The target is a glutaredoxin from a Cryomorphaceae bacterium, one of a family of small redox proteins.

Its sequence: MEVIVYSKPACGYCVMAKNLLNSKGIEFEEKYLDNPTAIKEFIAENPTKRTMPQIWIDGEHVGGYKELKAKLS

The site takes in the loop from Lys8 to Cys11 and the helix after it, which carries Gly12, Tyr13, Val15, Met16 and Asn19. Alongside lie a loop from Leu33 to Asn35, a helix bearing Pro36, Ile39, Lys40 and Ile43, and a loop from Arg50 to Met52.

The starting binder is an antibody Fv: VH: QVQLVQSGAEVKKPGSSVKVSCKASGYTFTNNFINWVRQAPGQGLEWIGQILPLYGNTNYNAKFQGRVTITVDKSTTTAYMELSSLRSEDTAVYFCAGTDGLDNPGLFFYWGQGTTVTVSS VL: DIQMTQSPSSLSASVGDRVTITCKASQDILDDLAWYQQKPGKAPKFLIYYADSLAWGVPDRFSGSGSGTDFTLTISSLQPEDFATYFCQQTFLPPWTFGQGTKLEIK

The predicted pose of the binder on its target:
């Protein structure tokens, strides 16, 4: 299982998503968008995904925290 | 009816510490960021740091890193900001400010009344 | 850190005037900008978020505009209660930074 989590600083739902993954023992790669260039590059590639977190599992887009929680329940 | 009520004014000597409290009511304490912002006399606003009470996660302005500690007591719905090694330039009004949920961590919807901290010898 | 620069630093105006205050970010912050009003001895009051969205209960004579690096707060017809200091704040990335403020005084 390959899990990628895009996150940003001071993001409450990002904290919840990472804690959910950790509580299930699921390893993930965090792509931490902490500067304007990184955020603009993400938006250029993902123009409809303006909120954080944004999560992929095995190359498929899951969505944010609520979608992740539903998928892992 | 969200309320943030802060502790009273403080007069401190250089080199000491101050701990300001911020009691929150009227919303779910654990699901909102609590921020601390200060304003020196005649000056603008300066963000100090924030805490997410649910998990205790903090973010500090690098200017204050090493001198500031932000904590919460969930049972009393109270946040605390402690600033150590005080200098005269720390003289300011200190505000706590709350977000409205987790979506907008930098939007300060609710403000405490402010706590005046005076640092003088 | 993202720096916010307001102009002018102070402004004198009469009741009924149209007033414009500008705010410039040192980097592109999209539309992630808030405006606050502060009266002497009081905490700031939340006015505008996302550059142009009014907070609950804010009169519609207040408006915001801009994106990227250049932002404007406009008061279309100044009222006596509008004499205050106004701050912009970027809400894009921490540390959360404010403009230095614009003091709006009665002429």
């Amino acid at each position: 299982m390959e899990v990628i989590v895009y996150s940003k600083p001071a993001c409450g739902y990002c904290v919840m998503a990472k804690n959910l993954l950790n509580s299930k023992g699921i390893e993930f790669e965090e792509k931490y968008l902490d500067n304007p260039t990184a955020i603009k590059e993400f938006i250029a590639e993902n123009p409809t995904k303006r909120t954080m977190p944004q999560i992929w599992i095995d190359g498929e887009h899951v969505g944010g925290y609520k979608e992740l929680k539903a998928k892992l329940s | 009816q969200v309320q943030l009520v802060q502790s009273g004014a403080e007069v401190k000597k250089p080199g000491s510490s101050v701990k300001v409290s911020c009691k929150a009511s009227g919303y779910t304490f654990t699901n909102n960021f609590i921020n601390w912002v200060r304003q020196a006399p005649g000056q603008g606003l300066e963000w100090i740091g924030q805490i997410l009470p649910l998990y205790g996660n903090t973010n500090y302005n690098a200017k204050f890193q090493g001198r500031v500690t932000i904590t919460v007591d969930k049972s009393t719905t109270t946040a605390y900001m402690e600033l150590s090694s005080l200098r005269s330039e720390d003289t300011a009004v200190y505000f706590c400010a709350g977000t409205d949920g987790l979506d907008n961590p930098g939007l300060f919807f609710y403000w405490g009344q402010g706590t005046t901290v005076t640092v003088s010898s | 850190d993202i720096q916010m620069t307001q102009s002018p630093s102070s402004l004198s105006a009469s009741v009924g005037d149209r007033v414009t205050i500008t705010c410039k970010a040192s980097q592109d912050i999209l539309d992630d900008l808030a405006w606050y009003q502060q009266k002497p001895g009081k905490a700031p009051k939340f006015l505008i978020y996302y550059a142009d969205s009014l907070a609950w209960g804010v009169p519609d004579r207040f408006s915001g505009s801009g994106s990227g690096t250049d932002f404007t707060l406009t008061i279309s017809s100044l009222q006596p209660e509008d004499f205050a200091t106004y701050f912009c704040q970027q809400t894009f990335l921490p540390p959360w930074t404010f403009g230095q403020g614009t003091k709006l005084e009665i002429k």

Binder residues are tagged HC (heavy chain) or LC (light chain) and numbered sequentially along each chain. Untagged residues belong to the target. Each variant is compared with the parent, the best design so far, and its swaps carry forward only if it becomes the new parent. All structures and outcomes here are computed, with no affinity measurements behind them.

Does HC N57D with LC D31Q/L93V affect binding? HC Asn57 grazes Val15, LC Asp31 grazes Arg50, and LC Leu93, in CDR-L3, rests against Pro9, Asp34, Asn35, Pro36 and Ile39. It seems to: predicted binding weakens sharply. The variant has no reliable pose, so any explanation is tentative, but valine may be too short to fill the leucine's place.

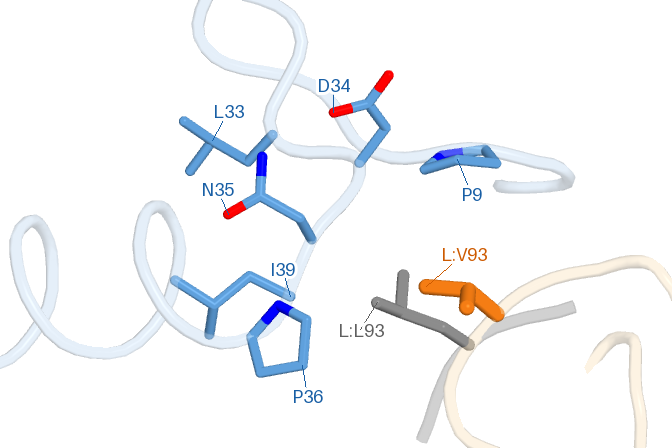
LC L93V beside Pro9, Asp34, Pro36 and Ile39, with the old side chain gray, the new one orange and target residues blue. Each close-up shows one of several predicted models, with close polar atoms joined by dashes; some don't hold up in repeat predictions, and the text doesn't count them.

Does HC N31D/F33M make the binder stickier? In CDR-H1, HC Asn31 has no steady contact and HC Phe33 lies against Gly12. Yes, it is predicted to be stickier, and this becomes the parent. HC Met33 only brushes Ala10 and Gly12, but HC Leu52 now meets Gly12, HC Leu54 meets Met16, and LC Leu30 meets Lys40. Trading a rigid ring for a flexible chain may let the neighbors settle closer.

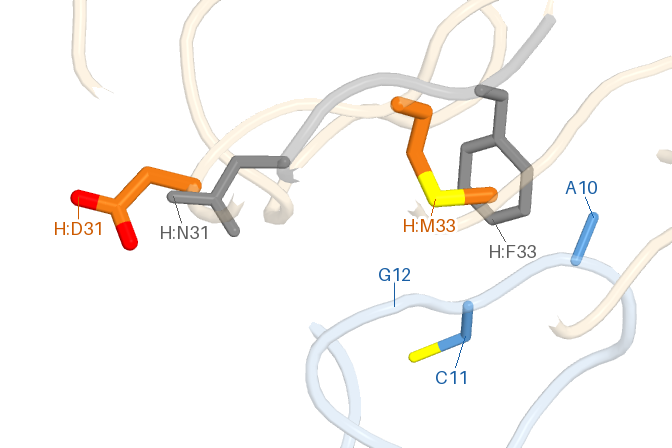
HC N31D/F33M, shown with Ala10, Cys11 and Gly12.

Say we introduce HC L102R and LC L93F: gain, loss or no real change? HC Leu102, in CDR-H3, covers Gly12 and Tyr13, while LC Leu93 sits between Pro9 and the stretch from Asp34 to Ile39. A large predicted gain, and both swaps carry forward. HC Arg102 only skims Tyr13, whereas LC Phe93 keeps all the leucine's partners. The ring plausibly fills that space better, though the two swaps are not tested separately.

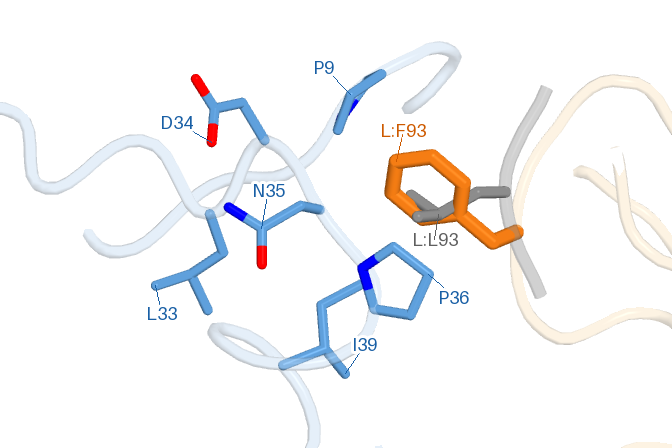
LC L93F among Pro9, Asp34, Asn35, Pro36 and Ile39.

If we make HC L52R/L54I, do we lose affinity? In CDR-H2, HC Leu52 lies on Gly12, Val15 and Met16, and HC Leu54 just reaches Met16. Yes, predicted affinity falls steeply, and no dependable pose emerges. A long, charged arginine is probably a poor match for this nonpolar helix face.

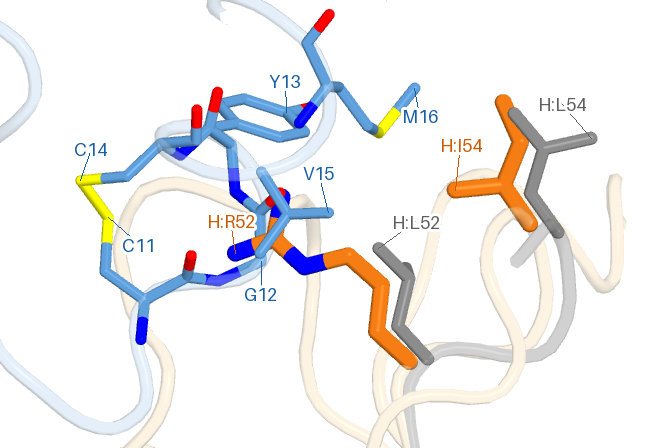
HC L52R/L54I laid onto the parent's pose, near Gly12, Val15 and Met16.

Is it true that HC D31I with LC F93Q would leave binding unaffected? HC Asp31 now touches Met16, and LC Phe93 nestles among Pro9, Pro36 and Ile39. No, binding is predicted to drop heavily, with no trustworthy pose to inspect. Polar glutamine may be a weak substitute for the ring, though the HC swap could contribute.

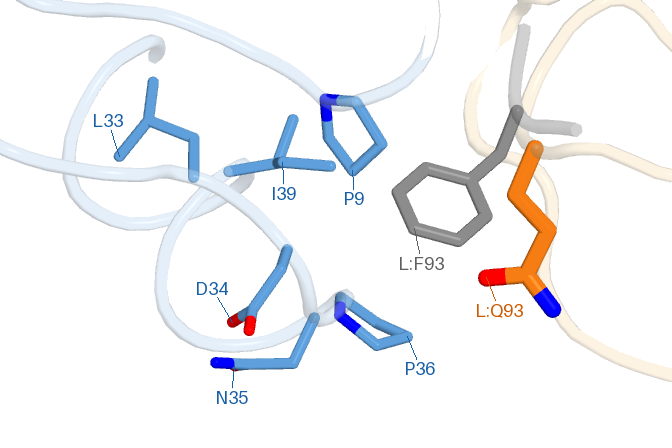
LC F93Q with Pro9, Asp34, Pro36 and Ile39.

Does LC L30M/D31N, in CDR-L1, affect binding? LC Leu30 lightly touches Lys40, Ile43 and Arg50, and LC Asp31 forms a salt bridge with Arg50. It doesn't appear to: the prediction is about level, so the parent stays. LC Met30 leans on Ile43 and Arg50, and LC Asn31 hydrogen-bonds to Arg50. Closer packing may offset the lost charge pairing.

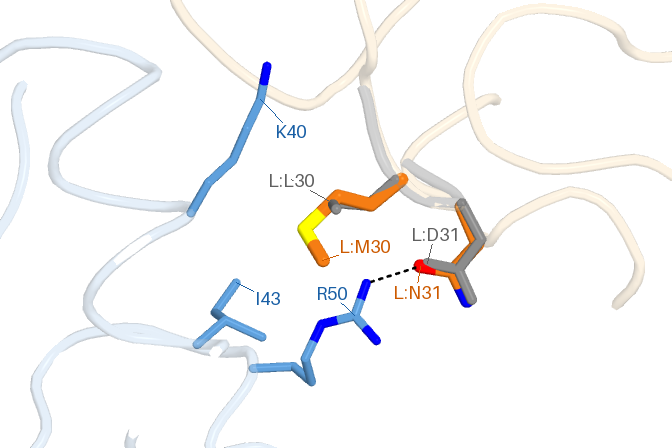
LC L30M/D31N near Lys40, Ile43 and Arg50.

Would HC D103S with LC F92L give a stickier binder? HC Asp103 contacts Tyr13 and Thr51, and LC Phe92 spans Pro36, Ile39 and Lys40. No, it is predicted to be less sticky. HC Ser103 loses Tyr13 and LC Leu92 loses Ile39. Both side chains are smaller, and new CDR-L1 contacts with Lys40 and Ile43 apparently fail to compensate.

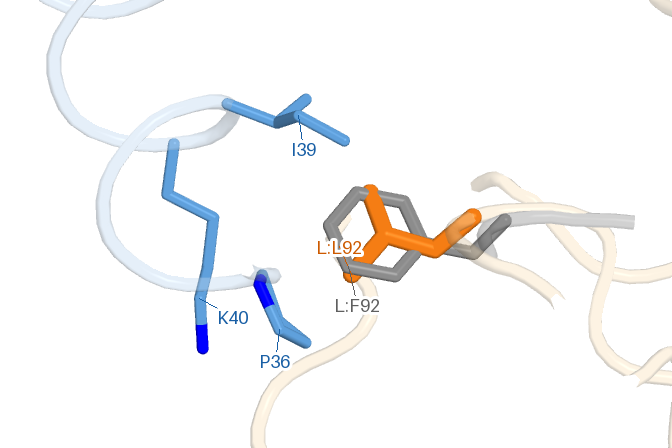
LC F92L beside Pro36, Ile39 and Lys40.

Say we build in HC G101S and LC F93W/W96E: gain, loss or neither? HC Gly101 grazes Tyr13 and Lys66, LC Phe93 occupies its niche by Pro9 and Ile39, and LC Trp96 brushes Ala10. A large predicted loss. LC Trp93 keeps the same partners, but LC Glu96 has no steady contact and HC Pro105 leaves Cys11. Tryptophan at LC 96 commonly helps pack the two chains together, so an acid there may unsettle the loops.

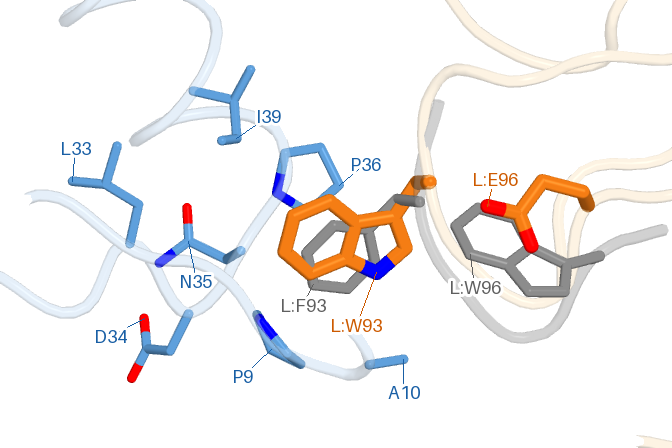
LC F93W/W96E with Pro9, Ala10, Pro36 and Ile39.

If we make HC P105I and LC F93V/W96I, does affinity suffer? HC Pro105 lies along Lys8, Ala10 and Cys11, LC Phe93 reaches from Pro9 to Ile39, and LC Trp96 skims Ala10. Yes, predicted affinity falls a long way. HC Ile105 keeps only Ala10, and neither new LC residue holds a steady contact. Removing two aromatics probably hollows out the CDR-L3 surface.

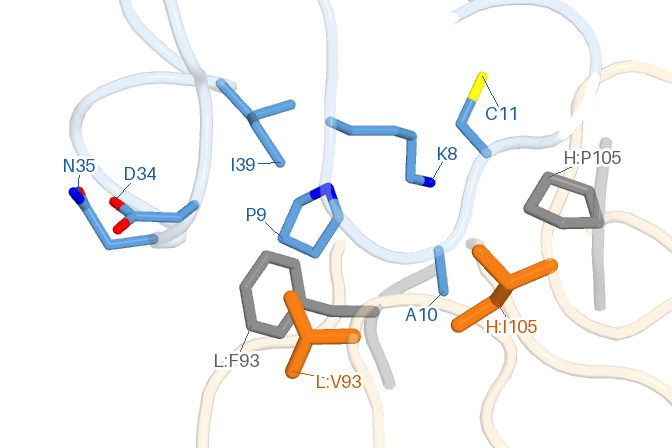
HC P105I and LC F93V near Lys8, Pro9, Ala10, Cys11 and Ile39.

Would HC M33L with LC W96A leave binding untouched? HC Met33 rests on Gly12, and LC Trp96 has only its light touch on Ala10. No, predicted binding drops sharply. HC Leu33 gains packing and a backbone hydrogen bond with Tyr13, but LC Ala96 makes no steady contact, and HC Pro105 again leaves Cys11. This fits a supporting role for the tryptophan, without isolating it.

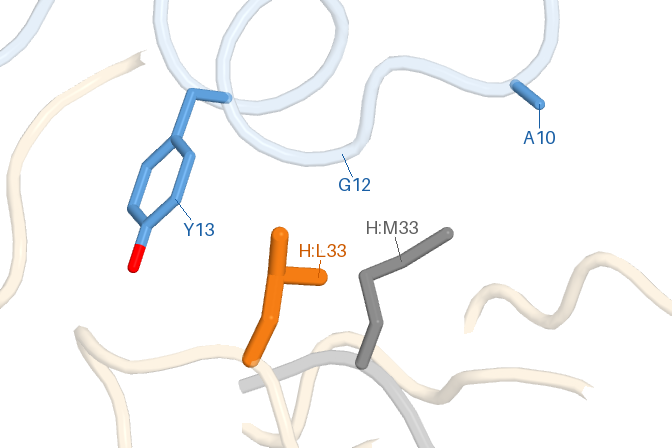
HC M33L with Ala10, Gly12 and Tyr13.

Does HC Q50F/N59R with LC P94L change binding? All three old residues meet Ala10, HC Gln50 only faintly, and LC Pro94 also lies on Pro9. It seems to: modelled binding weakens greatly. HC Phe50 presses on Ala10, but HC Arg59 only grazes the loop, LC Leu94 loses Pro9, and HC Pro105 loses Cys11. Three larger side chains together may crowd this spot.

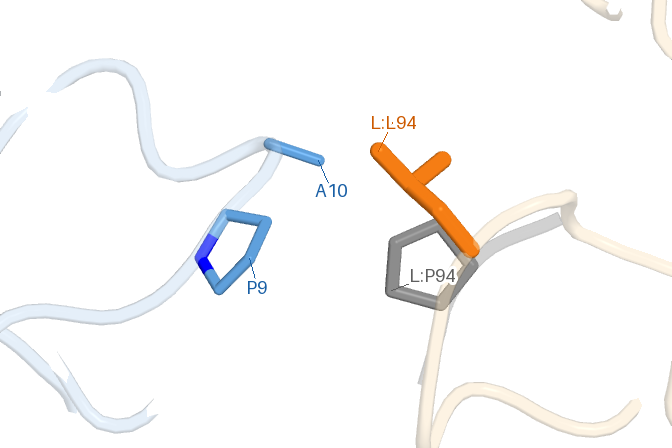
LC P94L beside Pro9 and Ala10.

Does HC D103Q with LC Q27L/F93Y make the binder stickier? HC Asp103 touches Tyr13 and Thr51, LC Gln27 touches Pro36, and LC Phe93 lies against Asp34, Asn35 and their nonpolar neighbors. No, it is expected to be less sticky. LC Leu27 keeps Pro36, and LC Tyr93 adds hydrogen bonds to the backbone of Asp34 and Asn35. But HC Gln103 loses Tyr13, and the new bonds may not repay the cost of stripping water from a hydroxyl.

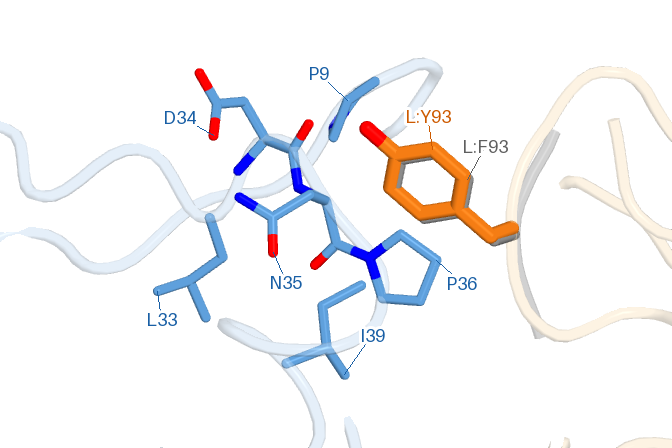
LC F93Y with Pro9, Asp34, Asn35, Pro36 and Ile39.

Say we try HC L54H/N57L: gain, loss or no real change? HC Leu54 skims Met16, and HC Asn57 sits on Val15. A predicted loss. HC His54 meets Met16 more fully and HC Leu57 keeps Val15, while HC Asn59 slips off Ala10. These contacts offer no clear explanation.

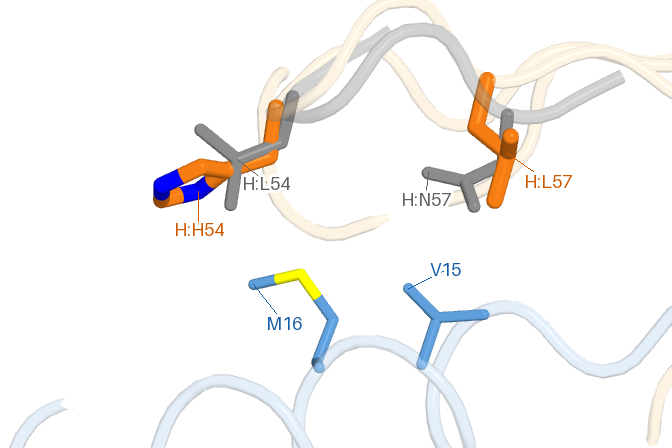
HC L54H/N57L beside Val15 and Met16.

Do we lose affinity with HC N59V/P105F? HC Asn59 touches Ala10, and HC Pro105 touches Lys8, Ala10 and Cys11. No, predicted affinity is about the same, and the parent stays. HC Val59 keeps Ala10, and HC Phe105 keeps Lys8 and Cys11. HC Gln50 gains a hydrogen bond to the Ala10 backbone, but HC Asp103 comes close to the like-charged Glu67, so the effects may cancel.

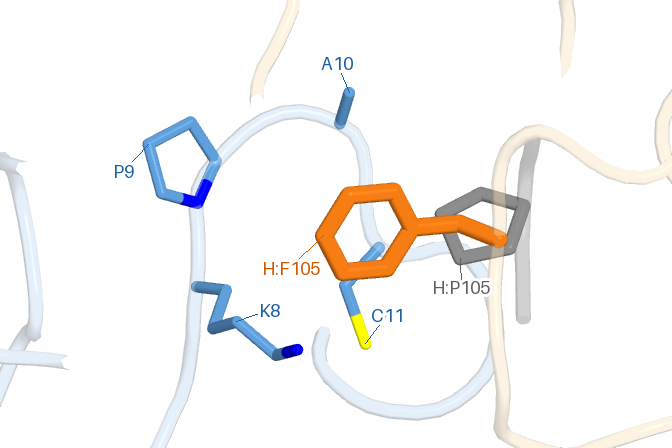
HC P105F along Lys8, Pro9, Ala10 and Cys11.

Is it true that HC G101N/R102L would make no difference? HC Gly101 grazes Tyr13 and Lys66, and HC Arg102 grazes Tyr13. No, binding is predicted to rise, and this is the new parent. HC Asn101 has no steady contact, while the restored HC Leu102 again covers Gly12 and Tyr13. Leucine probably suits that nonpolar patch better, which also hints that LC Phe93 drove the earlier gain.

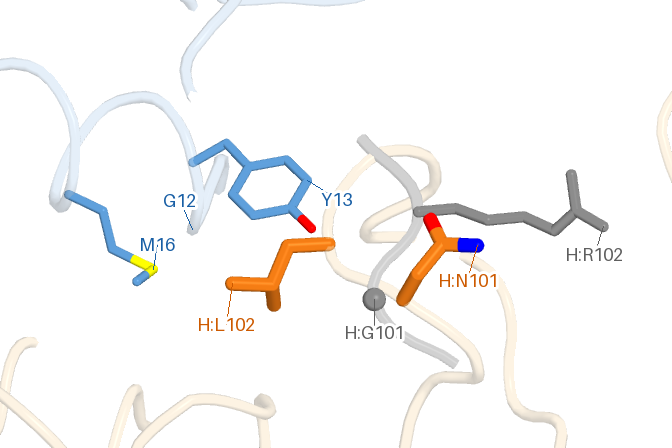
HC G101N/R102L with Gly12, Tyr13 and Met16.

Does HC L54Y with LC P94W affect binding? HC Leu54 just reaches Met16, and LC Pro94 lies on Pro9 and Ala10. Apparently not: the prediction is essentially unchanged, and neither swap is kept. HC Tyr54 finds no steady partner, and LC Trp94 keeps both of the proline's. The added bulk seems tolerated but reaches nothing new.

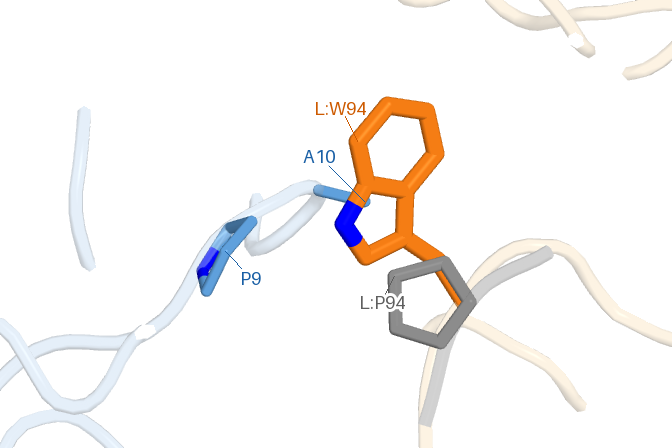
LC P94W beside Pro9 and Ala10.

Is the binder stickier with HC D103N/P105I and LC Y50H? HC Asp103 rests on Tyr13, HC Pro105 now only brushes Ala10, and LC Tyr50, in CDR-L2, has no steady contact. Yes, predicted binding improves, and all three swaps carry forward. HC Asn103 keeps Tyr13, HC Ile105 settles on Cys11, and LC His50 still has no steady partner. Asparagine preserves the shape while dropping a charge, which may help with Glu67 nearby. HC Ile105 also appeared in a much weaker variant, but there two LC aromatics were missing.

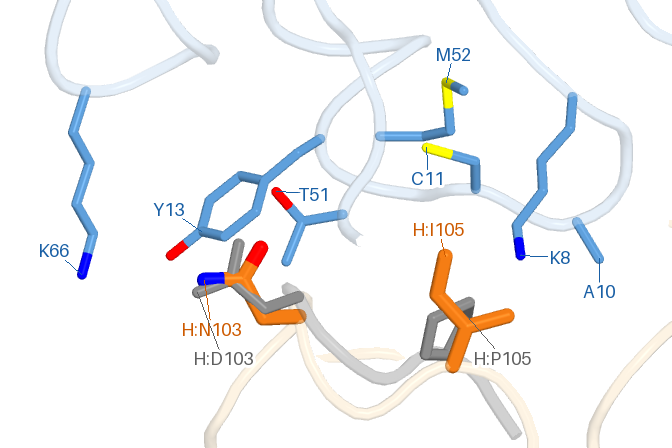
HC D103N/P105I near Ala10, Cys11, Tyr13 and Thr51.

Say we engineer in HC M33Y/Y55F: gain, loss or no real change? HC Met33 lightly touches Ala10, Cys11 and Gly12, and HC Tyr55 lies across Val15, Met16 and Asn19. A predicted loss. HC Phe55 keeps those partners, and HC Tyr33 packs on Ala10 and Gly12 and hydrogen-bonds to the Gly12 backbone. Yet HC Gln50 loses Ala10 and HC Leu52 loses Gly12, suggesting that a ring at HC 33 displaces its neighbors.

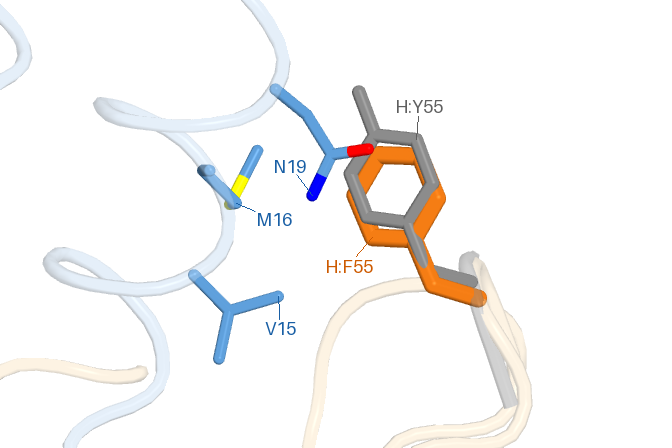
HC Y55F across Val15, Met16 and Asn19.

The best design overall carries HC N31D/F33M/G101N/D103N/P105I and LC Y50H/L93F. It is predicted to bind far better than the starting design, and its modelled interface is a confident one.

Its sequence: VH: QVQLVQSGAEVKKPGSSVKVSCKASGYTFTDNMINWVRQAPGQGLEWIGQILPLYGNTNYNAKFQGRVTITVDKSTTTAYMELSSLRSEDTAVYFCAGTDNLNNIGLFFYWGQGTTVTVSS VL: DIQMTQSPSSLSASVGDRVTITCKASQDILDDLAWYQQKPGKAPKFLIYHADSLAWGVPDRFSGSGSGTDFTLTISSLQPEDFATYFCQQTFFPPWTFGQGTKLEIK

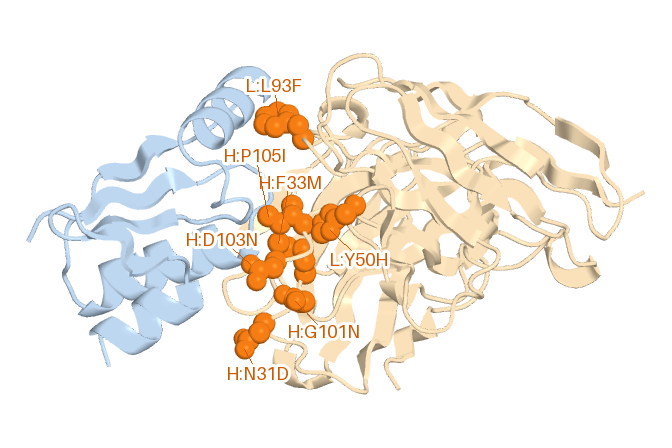
The whole final complex, with the target pale blue, the binder pale orange and side chains that differ from the start as orange spheres.

What does this target want? Because the swaps came in groups, each preference is an inference, but the predictions favor close, largely nonpolar packing. In CDR-L3, that means phenylalanine at LC 93 among Pro9, Pro36 and Ile39, phenylalanine at LC 92 beside it, and tryptophan at LC 96 by Ala10. On the Gly12 helix, they favor leucines at HC 52 and HC 102, tyrosine at HC 55, flexible methionine at HC 33, and an asparagine at HC 103 that keeps hold of Tyr13. HC Ile105 covers Cys11. Polar contacts complete the interface: HC Gln50 bonds to the Ala10 backbone, LC Asp28 meets Lys40, and LC Asp31 and LC Asp32 pair with Arg50, although the charge at LC 31 appears negotiable.

The predictions argue against small or polar residues at LC 93, replacing LC Trp96, arginine against the Gly12 helix, a ring at HC 33, and enlarging several side chains around Ala10 at once. Extra hydrogen bonds did not reliably improve predicted binding, so they are a poor trade for packing that already fits.